Our target is an Ig-like domain-containing protein from Nocardiopsaceae.

Here is its sequence: MSVPRPMAPARVLLAATAAGALALAWGGSAAAQQGSTTVAPAGAAFEASLSGSATFTAGSVVVTCQVSSTSPGDGNNVVPEAPDNHNPAGAVSSTINAPDFTDCSTNVPFVNASVAVNDPVWEMTMQHGSPSVGTMVIPAGGIVVTTSGLSSCTATVSPDGPVGIGGTWTNGDPASTLAFDTAAPVEVTGGFGCPTSATEAPFQATYEVTNADDPASPITVTG

And here is the minibinder we start from: QNQREQERRELQQLYRQMQQALRFLQRMLREAERRGDRAAARDGRRSIRLLRASMRRTRAQINQ

Backbone model:
């Protein structure tokens, strides 16, 4: 009397469950030190605008923009709804509308600058820590800086693919801040006066981040 | 006459901006020469010559 053992289906289901459990245990334990992240309020729409100015540097040319912002729209700039606004072992992600950059100038007389952004939707991740870090993913060619006048150049940021740049997040009331002081890959083309040998562009900017649904409830990052 | 004094102050500011631009072009020329970019170096030398000619004309206007 052979006992029918439907082991293949049960083993496949148990194996998938076991593989899932191993992946969770491995990921959770290995990443223990990224720690948990909570972004609040869940589901809140957020805006960001520049505090001070933003600078892009390539070689000896510094481009300074006085205005940069991103606002809610098309389902972007929204803190994930619960429970997705919390990650017990890592970062929380959302999409943003690409920040604009306007009112730009250079440190060189007779050289003008403008900044264009490509791809309308970018990814942000937030990781709680000491300090908390916000990573803005710049898509391939996502920022293009052009100059004209004595020097006519094109600087393309993230020329070979998406690049995340990290900024320091500080909880605040009424506004939290995200401060970038980092560099991204760049490709520079153009004629005389263009820093065509530059391969990275330092970027410095501080954004104030506010809750667009309720300004009295700041956007915060905790563990 | 106030109009002439204002014109002279504006020319002096323009001349200072030309000096800054000249320093920028000279740095870019040294960079082009350092990397062996002969076309850029030729263009840079031409640009510097033209800027210096403009600076001489502006200085003459300041001193008239």
């Amino acid at each position: 009397m052979s006992v029918p053992r439907p082991m293949a289906p049960a083993r496949v289901l148990l194996a998938a469950t076991a593989a899932g459990a191993l992946a969770l245990a491995w990921g959770g334990s290995a990443a223990a030190q990224q720690g948990s992240t909570t972004v609040a309020p869940a589901g809140a729409a957020f805006e960001a605008s520049l505090s001070g100015s933003a600078t892009f540097t390539a070689g000896s040319v510094v481009v300074t923009c006085q205005v940069s912002s991103t606002s809610p729209g098309d389902g972007n700039n929204v803190v994930p709804e619960a429970p997705d606004n919390h990650n017990p072992a890592g970062a929380v992600s959302s999409t943003i509308n690409a920040p604009d950059f306007t009112d730009c100038s250079t440190n060189v007389p007779f050289v003008n600058a403008s900044v264009a952004v490509n791809d309308p939707v970018w990814e942000m991740t937030m990781q709680h820590g000491s300090p908390s870090v916000g990573t803005m993913v710049i898509p391939a060619g996502g920022i293009v800086v052009t100059t004209s006048g004595l020097s006519s150049c094109t600087a393309t940021v993230s020329p070979d693919g998406p690049v995340g740049i990290g900024g320091t997040w500080t909880n605040g009331d009424p506004a939290s801040t995200l401060a970038f002081d980092t560099a991204a890959p760049v490709e520079v083309t153009g004629g005389f006066g263009c820093p065509t040998s530059a391969t990275e562009a330092p970027f410095q900017a501080t954004y104030e981040v506010t809750n667009a649904d309720d300004p009295a409830s700041p956007i915060t990052v905790t563990g | 006459q106030n109009q002439r004094e204002q014109e002279r102050r504006e020319l002096q500011q323009l001349y200072r901006q030309m000096q800054q631009a000249l320093r920028f072009l000279q740095r870019m020329l040294r960079e082009a020469e350092r990397r062996g970019d002969r076309a850029a170096a030729r263009d840079g030398r031409r640009s510097i010559r033209l800027l210096r000619a403009s600076m001489r004309r502006t200085r003459a206007q300041i001193n008239q």

Every structure and outcome you will meet is a computer model's prediction of the interface, and none is a laboratory measurement.

We begin by changing the binder from Q to L at position 17, in the first helix, where the glutamine rests against the target's P109 and F110. This is predicted to bind worse, so we keep the starting design. The variant has no reliable placement on the target. Apparently, having hydrophobic neighbours is not enough to make leucine a good fit.

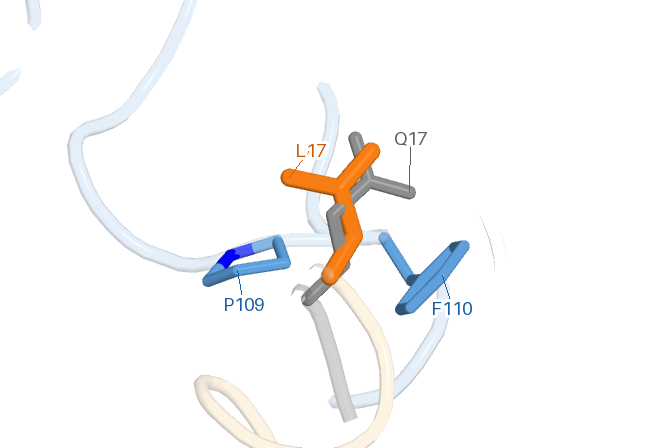
Q to L at position 17 beside target P109 and F110, with the old side chain gray, the new one orange and the target's residues blue. Only one of the repeated predictions is pictured each time, with dashes for its possible hydrogen bonds; some don't hold up in repeat predictions, and the text doesn't count them.

The next step combines M to K at position 18, M to L at 28, L to Q at 29 and R to W at 35. M18 lies against target F110 and M28 against F192 and G193, while L29 and R35 graze F192 and T196, respectively. The result is a predicted loss, and the binding geometry is uncertain. Putting polar groups beside two aromatic rings may hurt, but we cannot single out a swap.

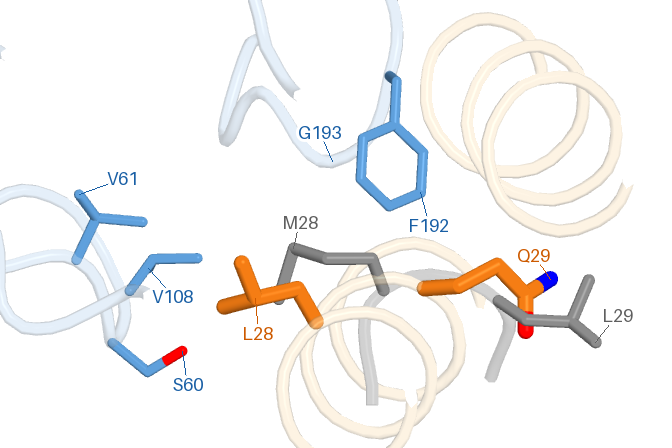
M to L at position 28 and L to Q at 29, with target S60, V61, V108, F192 and G193.

Now take F to V at position 24, whose ring sits against the target's V61 and V108. This scores below the starting design. No clear binding arrangement emerges, perhaps because valine is too short to reach those residues and is less comfortable in a helix.

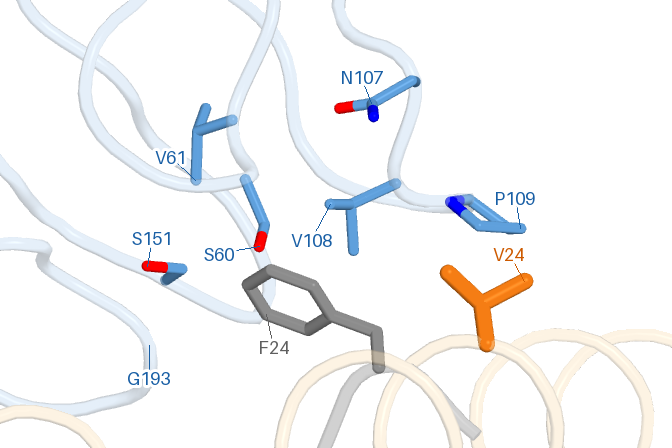
F to V at position 24, among target residues including V61 and V108.

What about F to M at position 24, with L to M at 25 and R to S at 27? F24 meets the two target valines, L25 leans on F192, and R27 just brushes S60. The combination is expected to reduce affinity. Its contacts are uncertain, though a flexible methionine may be a poor substitute for a broad, rigid ring.

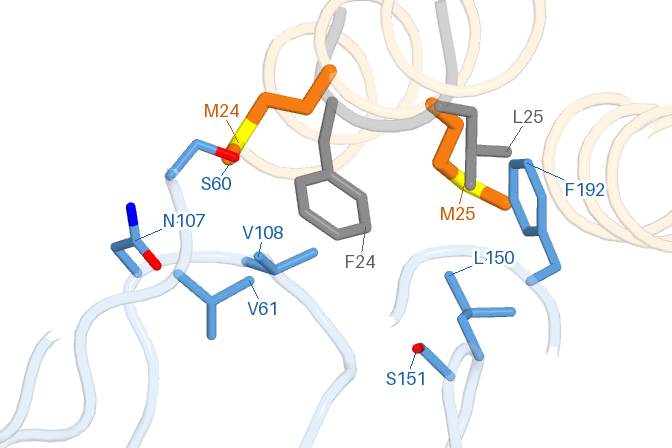
F to M at position 24 and L to M at 25, near target V61, V108, L150 and F192.

Still on the starting design, we try Q to R at position 17, L to K at 29 and E to V at 31. Q17 touches target P109 and F110, L29 skims F192, and E31 has no lasting partner. We get a predicted loss and no dependable structure. The new positive charges may be unwelcome beside these nonpolar patches.

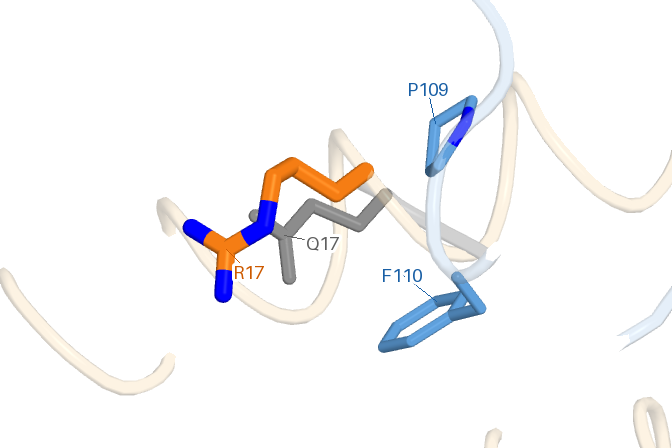
Q to R at position 17, beside target P109 and F110.

Next is Q to W at position 17 alone, again replacing the glutamine that meets target P109 and F110. The variant scores below the starting design and cannot be placed with confidence. Tryptophan often stacks well on proline and phenylalanine, so it may simply lack room here.

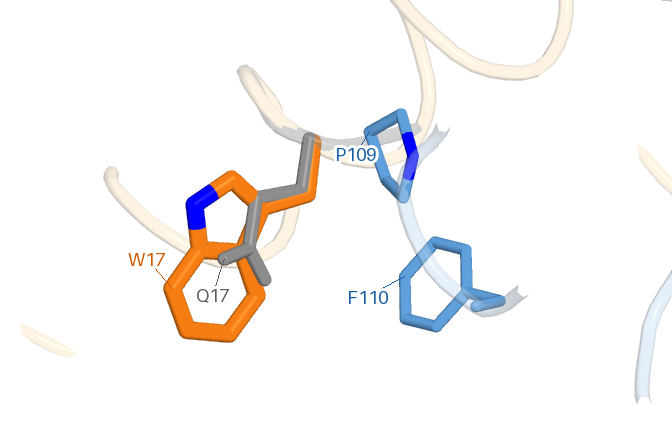
Q to W at position 17, laid onto the earlier design's pose beside target P109 and F110.

Move along one residue, to M to Q at position 18, where methionine contacts target F110. This swap is expected to enhance affinity, and it gives us a new best design so far. Glutamine lies against the same ring, so the contacts do not explain the gain. Possibly the site is partly exposed to water and suits a neutral polar group.

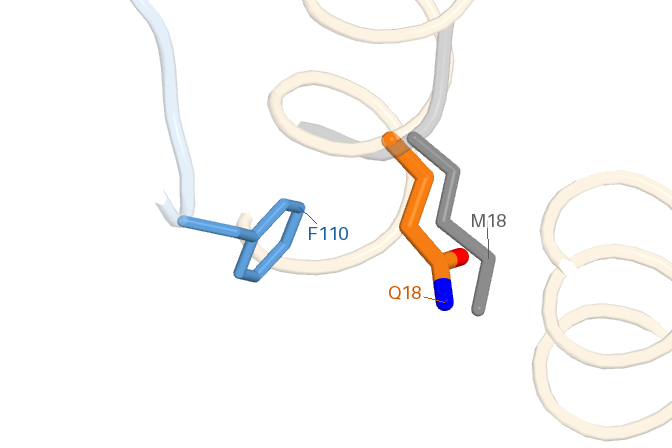
M to Q at position 18, next to target F110.

Carrying Q18 forward, we make A to G at position 21, where alanine's methyl group touches target F110. The predicted loss is large, and we no longer have a trustworthy pose. Glycine removes that methyl group and tends to loosen helices, and either effect could be responsible.

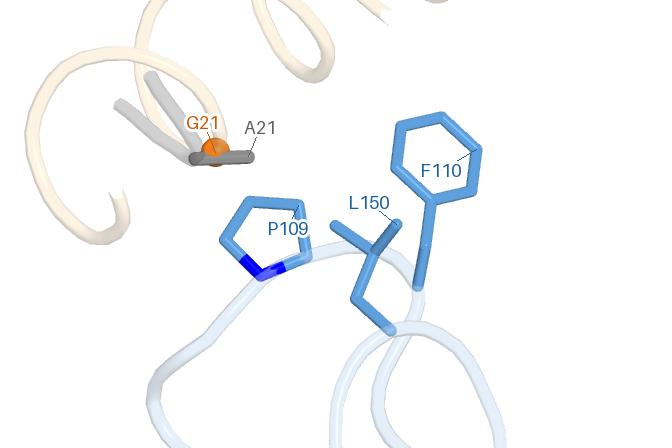
A to G at position 21, with target P109, F110 and L150.

Consider A to F at position 21, F to K at 24 and, in the second helix, A to E at 40. A21 meets target F110, F24 covers V61 and V108, and A40 only just reaches F192. This scores far below the best design so far, with its placement unresolved. Crowding at 21 and a charge facing the valines are both plausible causes.

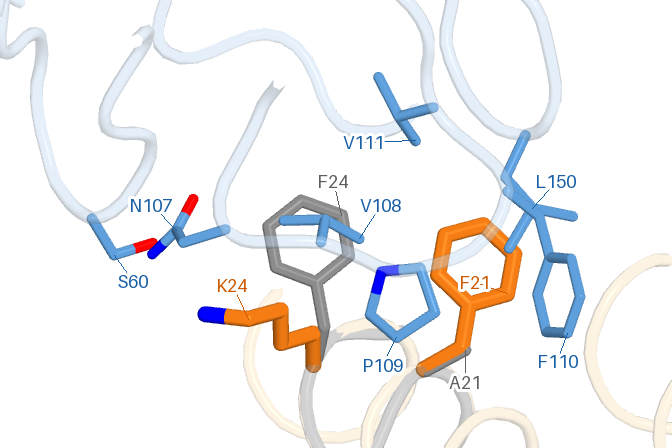
A to F at position 21 and F to K at 24, laid onto the earlier pose near target V108, P109 and F110.

Then come Q to F at position 20, R to K at 27 and D to N at 43. Q20 hydrogen-bonds to the backbone of target N107 and rests on P109, while R27 and D43 lightly touch S60 and F192, respectively. The design is predicted to bind much worse. We cannot trust its contacts, but phenylalanine is unable to make glutamine's hydrogen bond, which may be part of the cost.

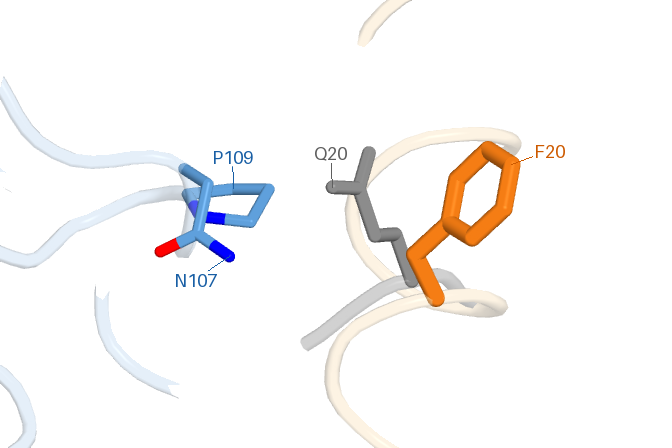
Q to F at position 20, overlaid on the earlier pose with target N107 and P109.

Our next swap is F to W at position 24, replacing the ring that lies on target V61 and V108. It brings a predicted gain, and we keep it. Tryptophan holds on to both valines, extends to target S151 and G193, and hydrogen-bonds to S60. The likely advantage is a larger aromatic surface that also carries an NH donor, which phenylalanine lacks.

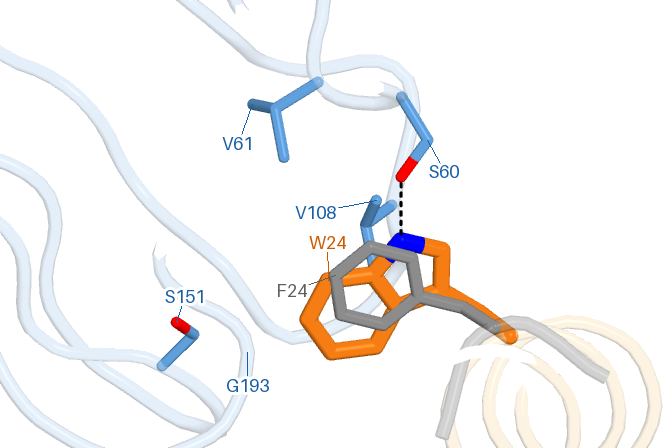
F to W at position 24, with target S60, V61, V108, S151 and G193.

With W24 in place, we try Q to E at position 19, M to Q at 28 and Q to A at 64. Only M28 has steady target partners, F192 and G193. Predicted binding is about unchanged, so these swaps are not adopted. Q28 retains both contacts and adds a hydrogen bond to target S60, which may only repay the cost of taking an amide out of water.

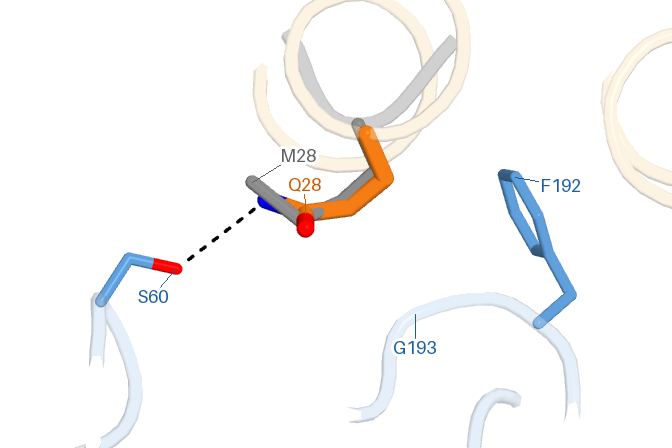
M to Q at position 28, with target S60, F192 and G193.

Now we combine A to S at position 21, A to D at 40 and S to T at 47. A21 sits against target F110, A40 grazes F192, and S47 makes no consistent contact. This scores above the best design so far, and all three swaps carry forward. S21 hydrogen-bonds to the backbone of target P109, D40 presses against F192, and T47 brushes L150. Serine may supply a polar bond while still fitting a tight space, although any of the three could contribute.

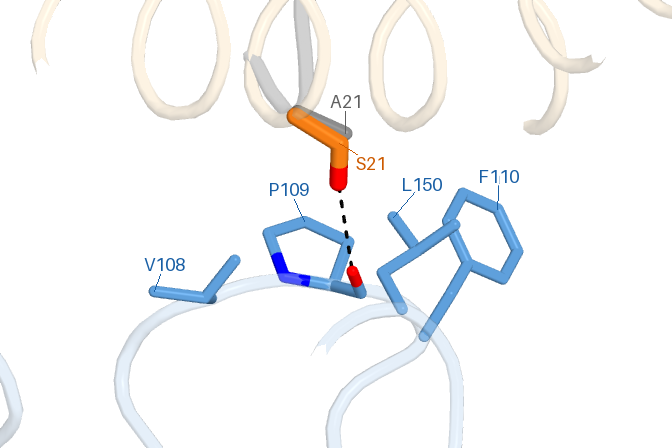
A to S at position 21, with target V108, P109, F110 and L150.

From there we make S to L at position 21, L to M at 29 and D to F at 43. S21 has its bond to target P109, and the other two lie at the fringe of F192. The outcome is a large predicted loss, without a convincing pose. Leucine gives up the hydrogen bond and probably crowds the site, but its effect is not isolated.

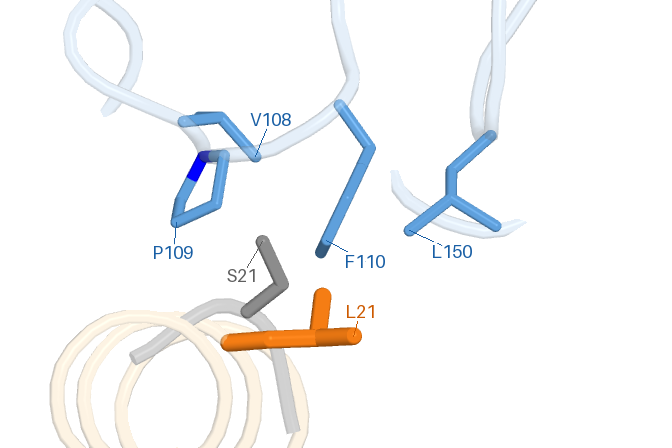
S to L at position 21, with target V108, P109, F110 and L150.

Turn to Q to N at position 1, at the binder's tip, which has no stable contact with the target. The variant scores about level with the best design so far, and Q1 stays. Asparagine finds no partner either, as we might expect this far from the interface.

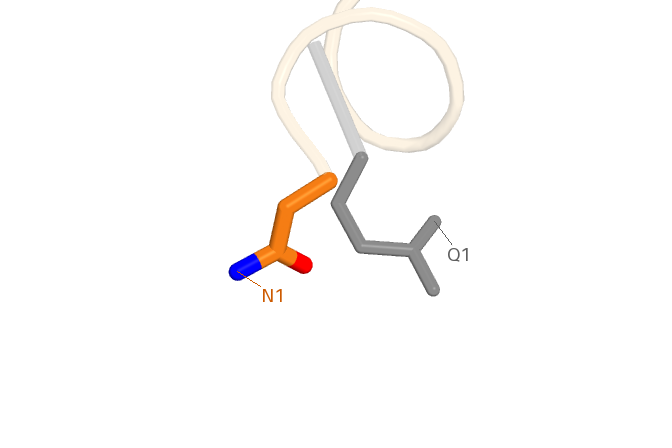
Q to N at position 1, with no target residue near enough to draw.

Another step brings Q to R at position 17, W to M at 24, L to V at 29 and D to F at 40. Q17 meets target P109 and F110, and W24 bonds to S60 while touching V108, S151 and G193. D40 rests on F192, which L29 skims. These swaps are expected to reduce affinity sharply, and the geometry becomes uncertain. Losing tryptophan's ring and hydrogen bond is a likely contributor.

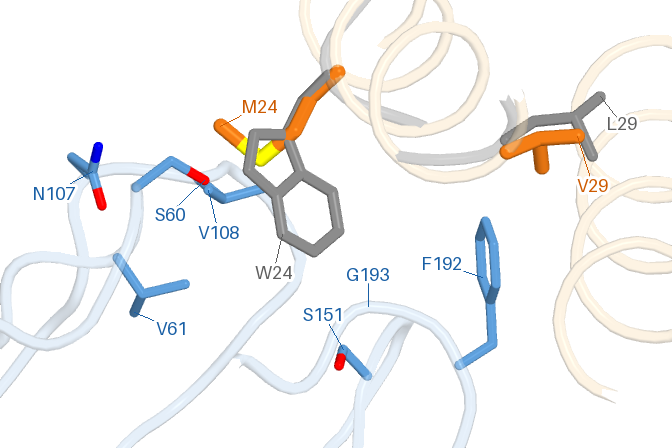
W to M at position 24 and L to V at 29, laid onto the earlier pose near target S60, V108, S151 and F192.

Now take L to M at position 14, R to Q at 34, D to N at 37 and L to F at 51. L14 lies against target F110, and the others have no steady contacts. This design is predicted to bind better, so we keep all four swaps. F51 reaches from the second helix to target F110 and L150, M14 only grazes F110, and D40 picks up G191. The new ring plausibly extends the hydrophobic interface, though it is never tested alone.

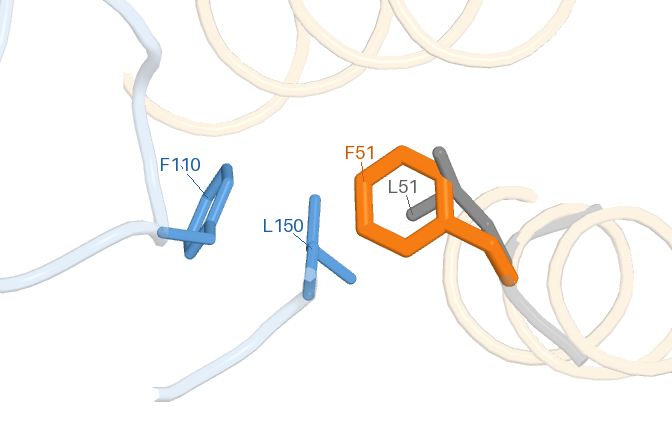
L to F at position 51, with target F110 and L150.

That gives us the overall best design, predicted to bind far better than the start: QNQREQERRELQQMYRQQQQSLRWLQRMLREAEQRGNRADARDGRRTIRLFRASMRRTRAQINQ

Its new residues are M14, Q18, S21, W24, Q34, N37, D40, T47 and F51.

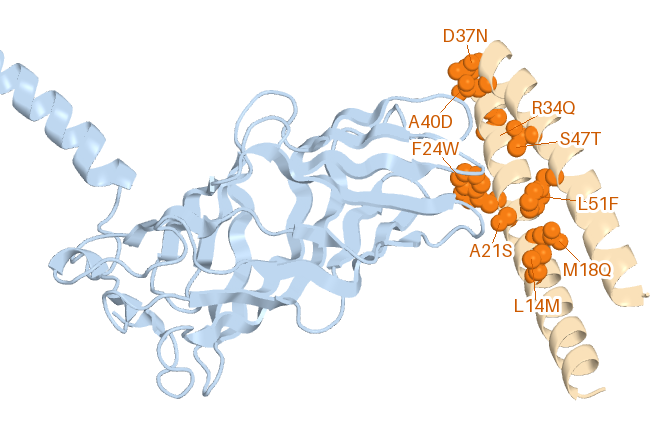
The whole final complex, with the target pale blue, the binder pale orange and the side chains that differ from the start as orange spheres.

So what does this target want? The predictions favor a binder that covers the largely nonpolar loops around the target's P109, F110 and F192 while offering hydrogen bonds to nearby polar groups.

The binder's first helix carries most of that interface. The clearest preference is a large aromatic at 24, ideally tryptophan, which can bond to target S60. Position 21 seems to need a small side chain, either alanine or serine. Glutamine is favored at 17 and 18, against target F110, and probably at 20, where it bonds to the target's backbone. Leucines at 25 and 29 and methionine at 28 cover target F192, with glutamine apparently tolerated at 28. On the second helix, the favored design has phenylalanine at 51 and aspartate at 40, which ends up hydrogen-bonded to the backbone of target F192, though the evidence for both comes from grouped swaps.

The predictions argue against glycine at 21, valine at 24, and leucine or tryptophan at 17. More tentatively, they also disfavor bulky residues at 21, methionine at 24, and new positive charges facing the target's nonpolar patches.